A lone glutamate sits midway along a strand of otherwise uncharged residues in the target, a bacterial thioesterase. A 68-residue minibinder pairs its first strand with this one and rests its helix against a neighbouring target helix.

Target sequence: MNLRIKYGKDYNMKLNSLKRTDFNFWTKINTRWRDMDALGHINHTTYLSYMESARVDLYMDLGYSGIRKEMDESTILASMEVSYLKQASHPSTLDVGHRISRVGKKSFDTLAGIFFHGKDQMICSAIFHLVSFNYGTNQTILVPDIIRKNCIPFNDYYATNYKDMMQKDST

Starting binder: MRRPFRPQVLKVRFLNFDRGGAQFVRIRVRYEDGSTATAEAPAADFAEVFDRLVSGDYENFPWRLRLD

Folding the sequences together gives this model.
Amino acid sequence: MNLRIKYGKDYNMKLNSLKRTDFNFWTKINTRWRDMDALGHINHTTYLSYMESARVDLYMDLGYSGIRKEMDESTILASMEVSYLKQASHPSTLDVGHRISRVGKKSFDTLAGIFFHGKDQMICSAIFHLVSFNYGTNQTILVPDIIRKNCIPFNDYYATNYKDMMQKDST
Amino acid sequence: MRRPFRPQVLKVRFLNFDRGGAQFVRIRVRYEDGSTATAEAPAADFAEVFDRLVSGDYENFPWRLRLD
Repeated sequence: MNLRIKYGKDYNMKLNSLKRTDFNFWTKINTRWRDMDALGHINHTTYLSYMESARVDLYMDLGYSGIRKEMDESTILASMEVSYLKQASHPSTLDVGHRISRVGKKSFDTLAGIFFHGKDQMICSAIFHLVSFNYGTNQTILVPDIIRKNCIPFNDYYATNYKDMMQKDST
Repeated sequence: MRRPFRPQVLKVRFLNFDRGGAQFVRIRVRYEDGSTATAEAPAADFAEVFDRLVSGDYENFPWRLRLD
């Protein structure tokens, strides 16, 4: 019996089961009127923008410089999964949590969760699969040490399955 | 403009990939009713494709689309 596969399924923490205590870096974001769609809820793509801004804040707090356009080093978003649990409306104050949850040789993952400020109620959560890249050489590079040493592994979390996303649209 | 039908979105998956030297995205949306929409588009079109998928707006869809 393949216990790794069984454990992966049995212990594969879903994004909607994450809690505030699963995150170790926080950004507070105030919504804006223009963040809402015509139905009076924060647009789904806007939550991605909040998470991106918070990830940049994490990079800046660590001293990682690969976010400036003048630098050759950067990160490329290879894939992501987002779970939407609740809708929010303007005005709201939101807490965006982040965690570097896995580091490989040339790639790393971040977990993110958005909560109503001061509450345990999660609005959405995500995993981002990022590749360390150098635009000057046009090649993937090793994950910088500053990212690697700030990883807090999330052993119960299952990275997005690239095979499912790489399947040809044959079905 | 007509009010769109908007199914609630549970999950979105996104993949960035290269095809023939150009960057593309594959976006898969799962809705509350268990149905799924998957689209492939040039990476530059991500925001529009994403918005249309989450709104359930498939009329005159100019990108590759699969509904399951």

All structures and binding effects described here, however plausible, are computed rather than measured. Each round makes replacements in the baseline, the best binder so far.

Round 1 tries Lys11Glu+Gln23Arg. Lys11, on the pairing strand, forms a salt bridge with that target glutamate, Glu81, while Gln23 on the second strand has no lasting contact. The pair is predicted to impair binding severely. Glu11 puts one negative charge beside another, making repulsion the likely cause, though the replacements are not tested separately.

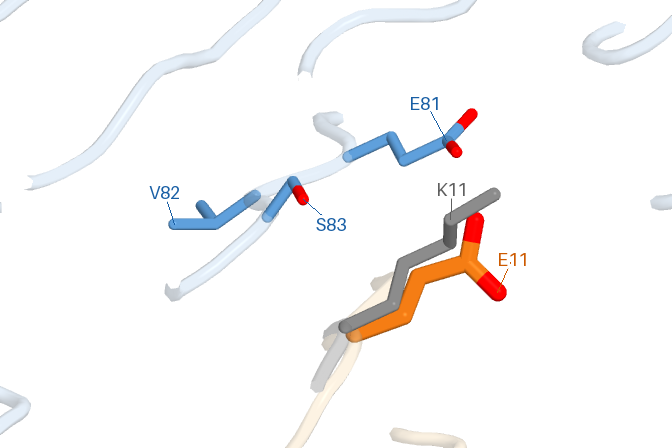
Lys11Glu beside target Glu81, Val82 and Ser83, with the old side chain gray, the new one orange and target residues blue. Each close-up shows one of several predicted models, with close polar atoms joined by dashes; the text counts only contacts that most of the models share.

Round 2 makes Gln8His+Phe50Leu. Loop residue Gln8 hydrogen-bonds to target Gln87, and Phe50 on the helix lies against target His44, Thr45 and Leu48. Together they are predicted to impair binding. His8 keeps the hydrogen bond, but Leu50 no longer reaches His44, so suspicion falls on the smaller side chain.

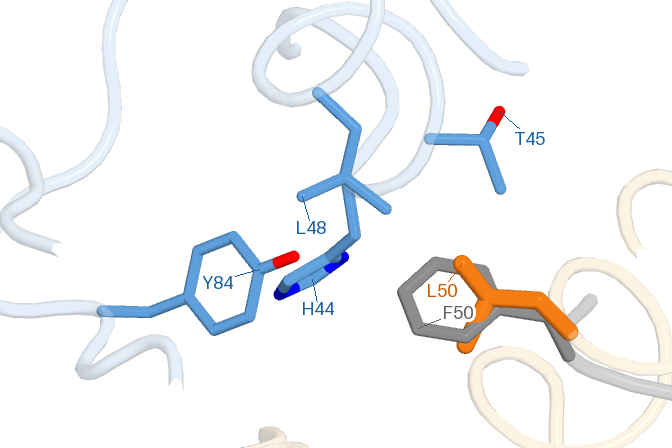
Phe50Leu with target His44, Thr45, Leu48 and Tyr84.

Round 3 brings Leu10Lys+Asp51Asn. Leu10 pairs through its backbone with target Tyr84, and helix residue Asp51 only grazes target Asn43 and Thr45. This combination is predicted to improve binding and becomes the baseline. Lys10 preserves the pairing, while Asn51 gains a hydrogen bond to Thr45. That bond may explain the gain, but either replacement could contribute.

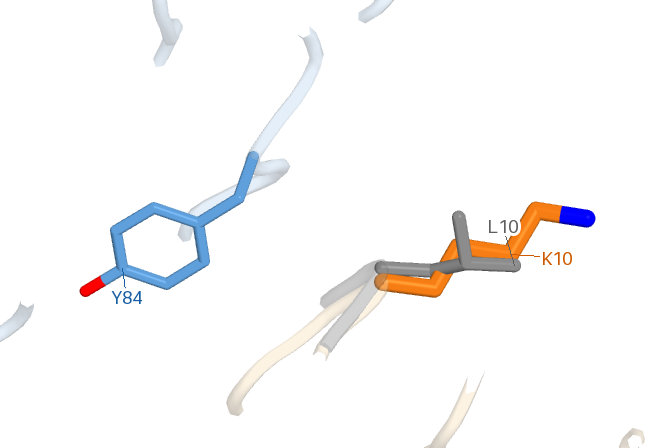
Leu10Lys beside target Tyr84.

Round 4 alters the pairing strand with Arg13Glu+Asn16Gly. Arg13 forms a salt bridge with target Glu81 and contacts Asn161 and Met165; Asn16 hydrogen-bonds to the target backbone at Leu77 and Ala78. The change is predicted to impair binding greatly. Glu13 faces Glu81 with like charge, and Gly16 retains only the backbone bond to Ala78. Repulsion and a more flexible strand may both matter.

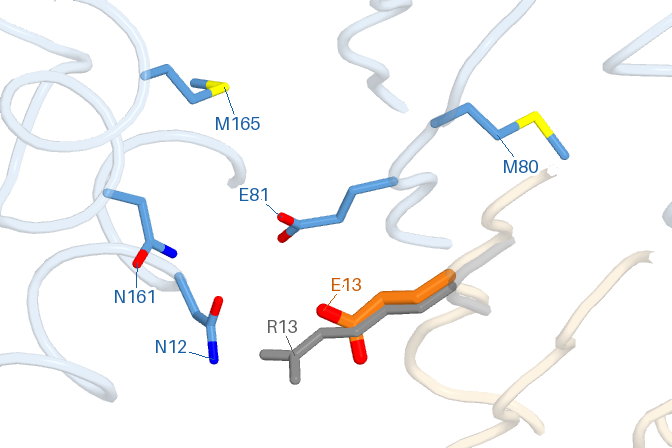
Arg13Glu with target Asn12, Glu81, Asn161 and Met165.

In round 5, Leu15Glu+Val54Ala replaces a strand leucine touching target Met165 and Met166 and a helix valine touching target His44. Binding is predicted to be impaired. The binder shifts, Glu15 meets target Ser79 instead of the methionines, and Lys11 loses its salt bridge, although Ala54 still reaches His44. A carboxylate probably suits the greasy methionine patch poorly.

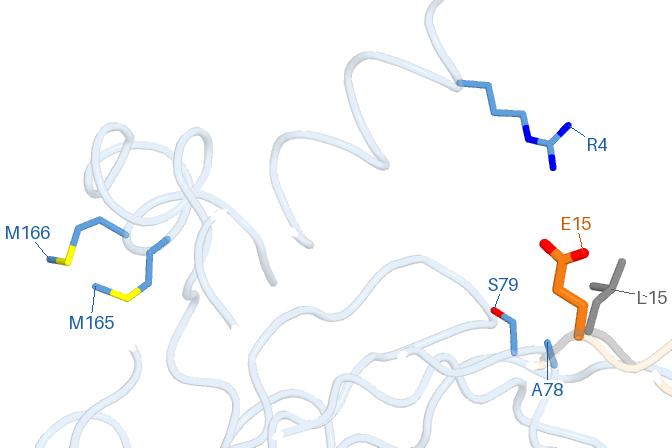
Leu15Glu near target Ser79, Met165 and Met166.

Round 6 tests Phe14Leu alone. On the pairing strand, the phenylalanine spans target Leu77, Ser79 and Met80. The replacement is predicted to improve binding and joins the baseline. Leu14 keeps the backbone bond and packing with Met80 but gives up the other two neighbours. The contacts do not explain the gain; perhaps a smaller side chain fits more easily.

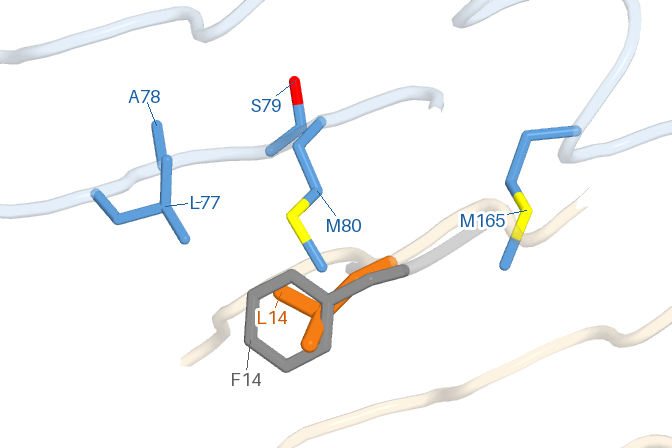
Phe14Leu with target Leu77, Ser79 and Met80.

Round 7 introduces Arg6Pro in a loop, where arginine leans on target Leu39. Predicted binding is essentially unchanged, and the baseline stays. Proline also touches Leu39, suggesting that this contact needs no charge.

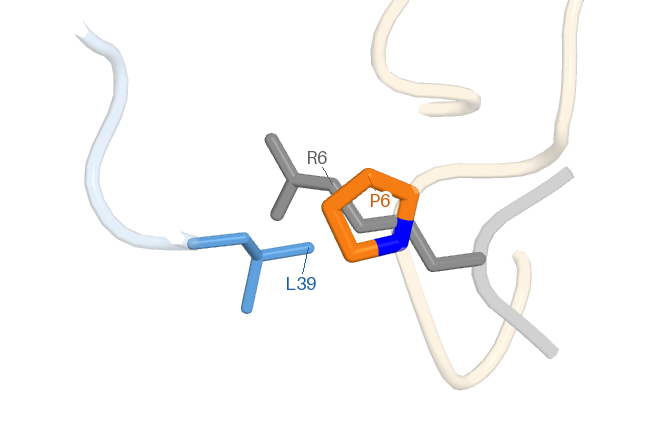
Arg6Pro beside target Leu39.

Round 8 tries Lys11Thr. In the current baseline, the lysine rests against target Glu81 without a salt bridge. Binding is predicted to hold level, and the replacement is not kept. Thr11 touches target Asn12 and Ser83 instead, so a neutral residue seems acceptable here.

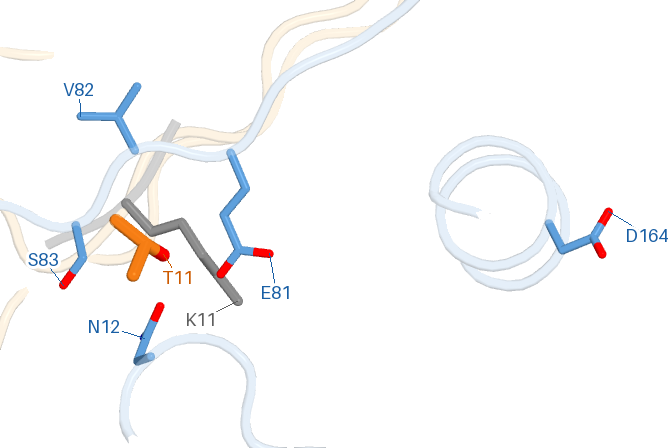
Lys11Thr with target Asn12, Glu81 and Ser83.

Round 9 combines Arg30Gln+Phe50Lys. Arg30 on the second strand has no stable target partner, whereas Phe50 covers target His44, Thr45 and Leu48. The pair is predicted to impair binding sharply. Lys50 misses His44, and the bond from binder Asn51 to Thr45 disappears. Placing a charge where the ring was packed is the likely cost.

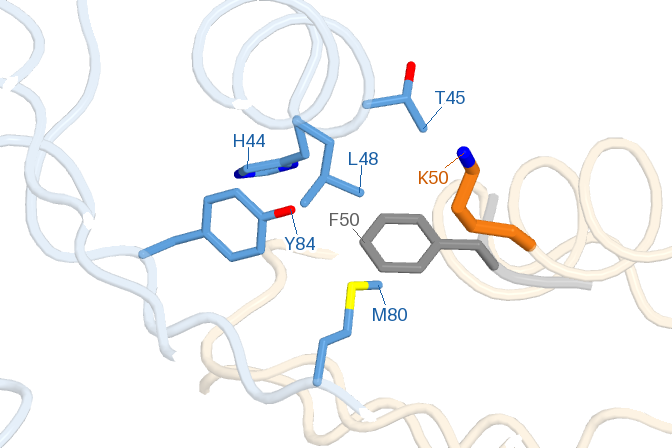
Phe50Lys among target His44, Thr45, Leu48, Met80 and Tyr84.

Round 10 changes only that unengaged arginine, with Arg30Leu. The prediction is about the same, so the baseline stands. Leu30 finds no steady partner either, which supports position 50 as the source of the previous loss.

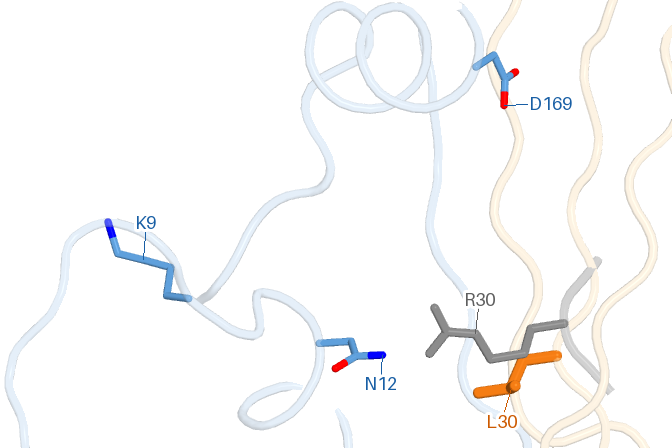
Arg30Leu with target Lys9, Asn12 and Asp169.

Round 11 applies Lys11Thr+Phe50Trp to the lysine beside target Glu81 and the ring on the target helix. This is predicted to impair binding. The binder moves, with Trp50 reaching target Glu52, Leu77 and Phe128, and both the Arg13 salt bridge and the Asn51 hydrogen bond are lost. Because Lys11Thr alone is neutral, the bulkier ring is probably responsible.

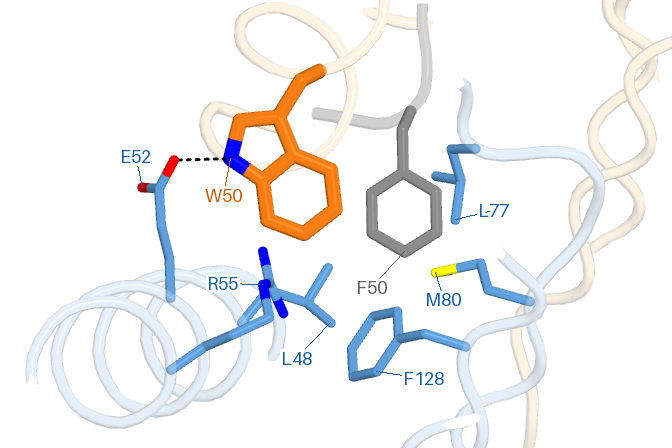
Phe50Trp near target Glu52, Leu77 and Phe128, with the old binder laid onto the new pose.

Round 12 makes Arg13Lys+Phe46Trp. Arg13 now bonds to target Asn12 as well as Glu81, and helix residue Phe46 just brushes target Leu48 and Met80. No appreciable change in binding is predicted, and neither replacement is adopted. Lys13 touches target Glu81 and Met165 without a salt bridge, while Trp46 settles against Leu48. Both may be tolerated, or their effects may cancel.

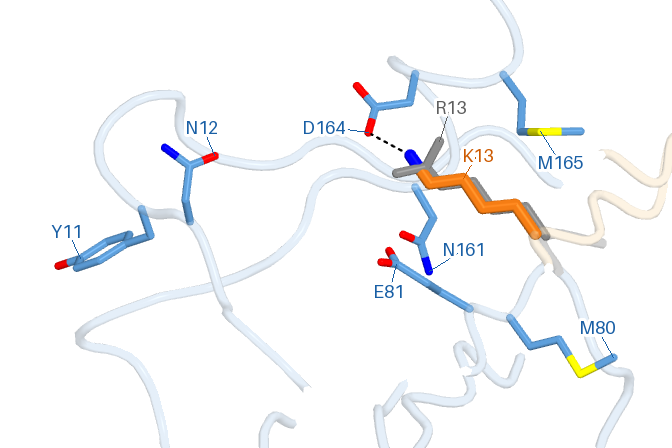
Arg13Lys with target Asn12, Glu81 and Met165.

Round 13 tests Arg6Val+Leu14Tyr, at positions contacting target Leu39 and Met80 respectively. The two are predicted to impair binding. Val6 still meets Leu39. Tyr14 adds contacts with target Leu77 and Ser79, but binder Asn16 loses its hydrogen bond to Leu77. As round 6 suggests, an aromatic ring may fit less well here despite touching more.

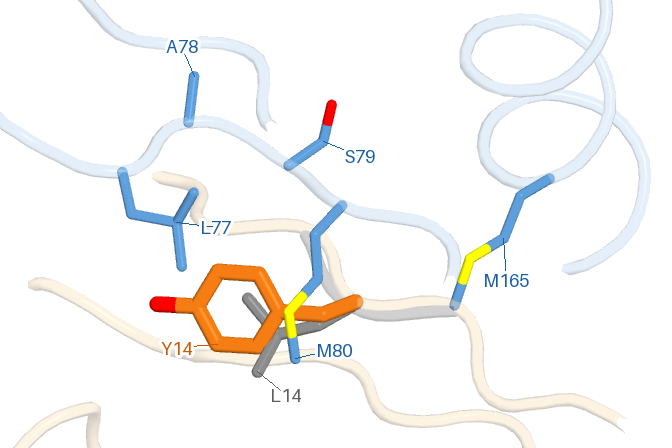
Leu14Tyr with target Leu77, Ser79 and Met80.

In round 14, Leu15Ile replaces a side chain that now lies against target Tyr162. Predicted binding stays much the same, and leucine remains. Ile15 contacts target Ser79, Met165 and Met166, apparently trading one largely hydrophobic fit for another.

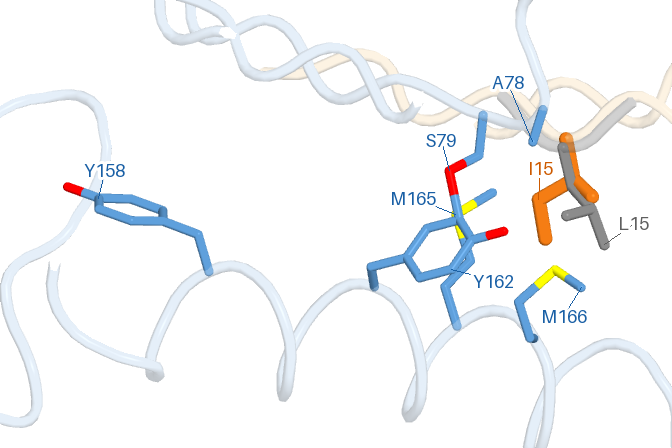
Leu15Ile near target Ser79, Tyr162, Met165 and Met166.

Round 15 makes Phe50Gly, at the ring contacting target His44, Thr45 and Leu48. On its own, this is predicted to impair binding severely. Gly50 holds no lasting contact, the binder shifts, and Asn51 lets go of Thr45. The ring seems to anchor the helix, which glycine may also destabilize.

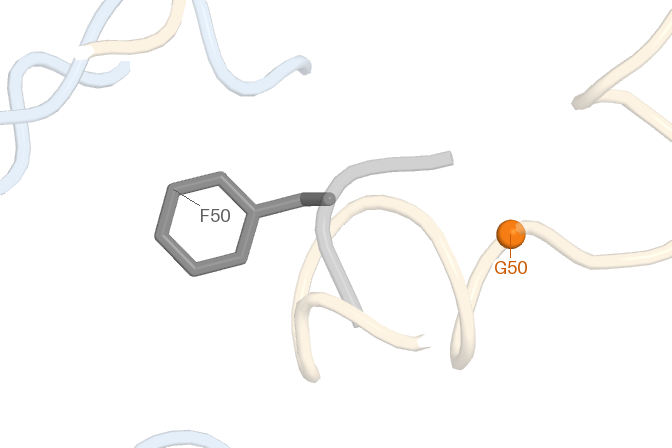
Phe50Gly, with the old binder laid onto the new pose and no target residue close enough to draw.

Round 16 takes Arg13Glu by itself, replacing the partner of target Asn12 and Glu81. It is predicted to impair binding. Glu13 still touches Glu81, but attraction presumably becomes repulsion, and binder Asn51 loses its hydrogen bond too. The loss is smaller than in round 4, hinting that Asn16Gly adds harm there, although the baselines differ.

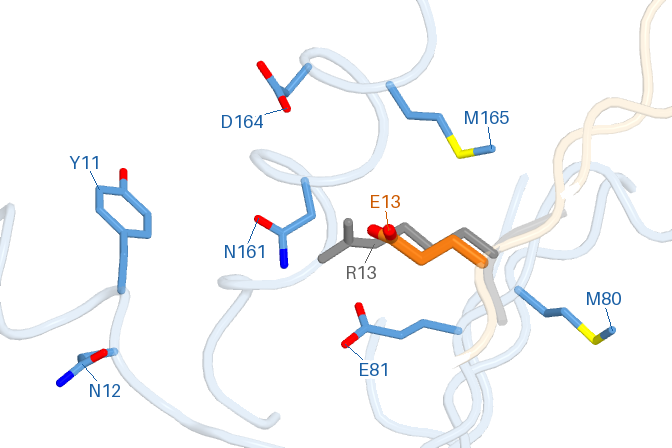
Arg13Glu beside target Asn12, Glu81, Asp164 and Met165.

Round 17 places Arg6Met+Val9Trp in the loop before the pairing strand. Arg6 touches target Leu39, and Val9 nestles against target His44 and Tyr84. Binding is predicted to be greatly impaired. Met6 leaves Leu39, Trp9 turns to target Asn16 and Leu85, and the binder's Asn51 bond is lost. Since position 6 tolerates proline, an oversized tryptophan is the likelier cause, though it is not isolated.

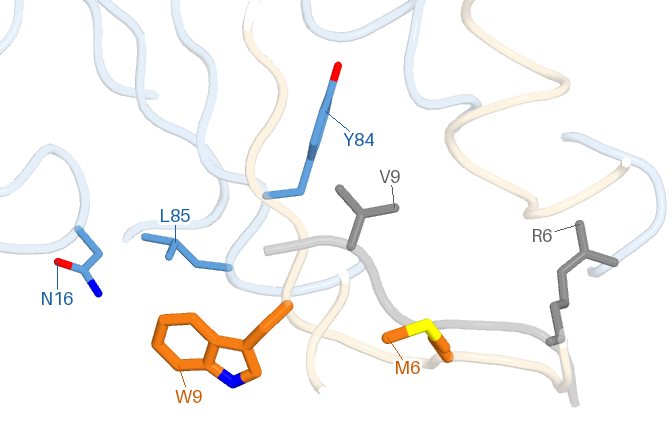
Arg6Met+Val9Trp with target Asn16, Tyr84 and Leu85, the old binder laid onto the new pose.

The best design is the baseline from round 6, carrying Leu10Lys+Phe14Leu+Asp51Asn. Together these replacements are predicted to improve binding greatly over the start.

Final binder: MRRPFRPQVKKVRLLNFDRGGAQFVRIRVRYEDGSTATAEAPAADFAEVFNRLVSGDYENFPWRLRLD

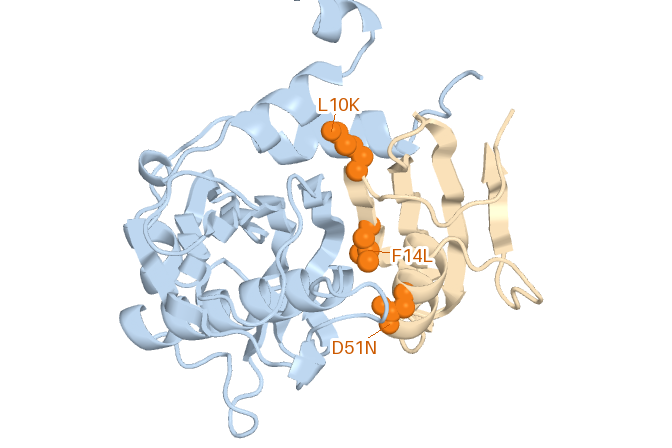
The final complex, with the target pale blue, the binder pale orange and side chains that differ from the start as orange spheres.

For this target, the predictions favor a binder strand whose positions 10, 12, 14 and 16 pair through the backbone with target Tyr84, Val82, Met80 and Ala78. Along it, they prefer a positive side chain at 13 near target Glu81, leucine over an aromatic ring at 14, a hydrophobic residue at 15 and probably asparagine at 16. Just before the strand, compact Val9 appears to suit target His44 and Tyr84. On the binder helix, they favor Phe50 against target His44, Thr45 and Leu48, with Asn51 bonding to Thr45, a gain seen only together with Lys10.

Binder positions 6 and 30 allow some variation, and 11 accepts lysine or threonine. The predictions argue against acidic residues at 11, 13 or 15, great bulk at 9, and a smaller, larger or charged substitute for the phenylalanine at 50.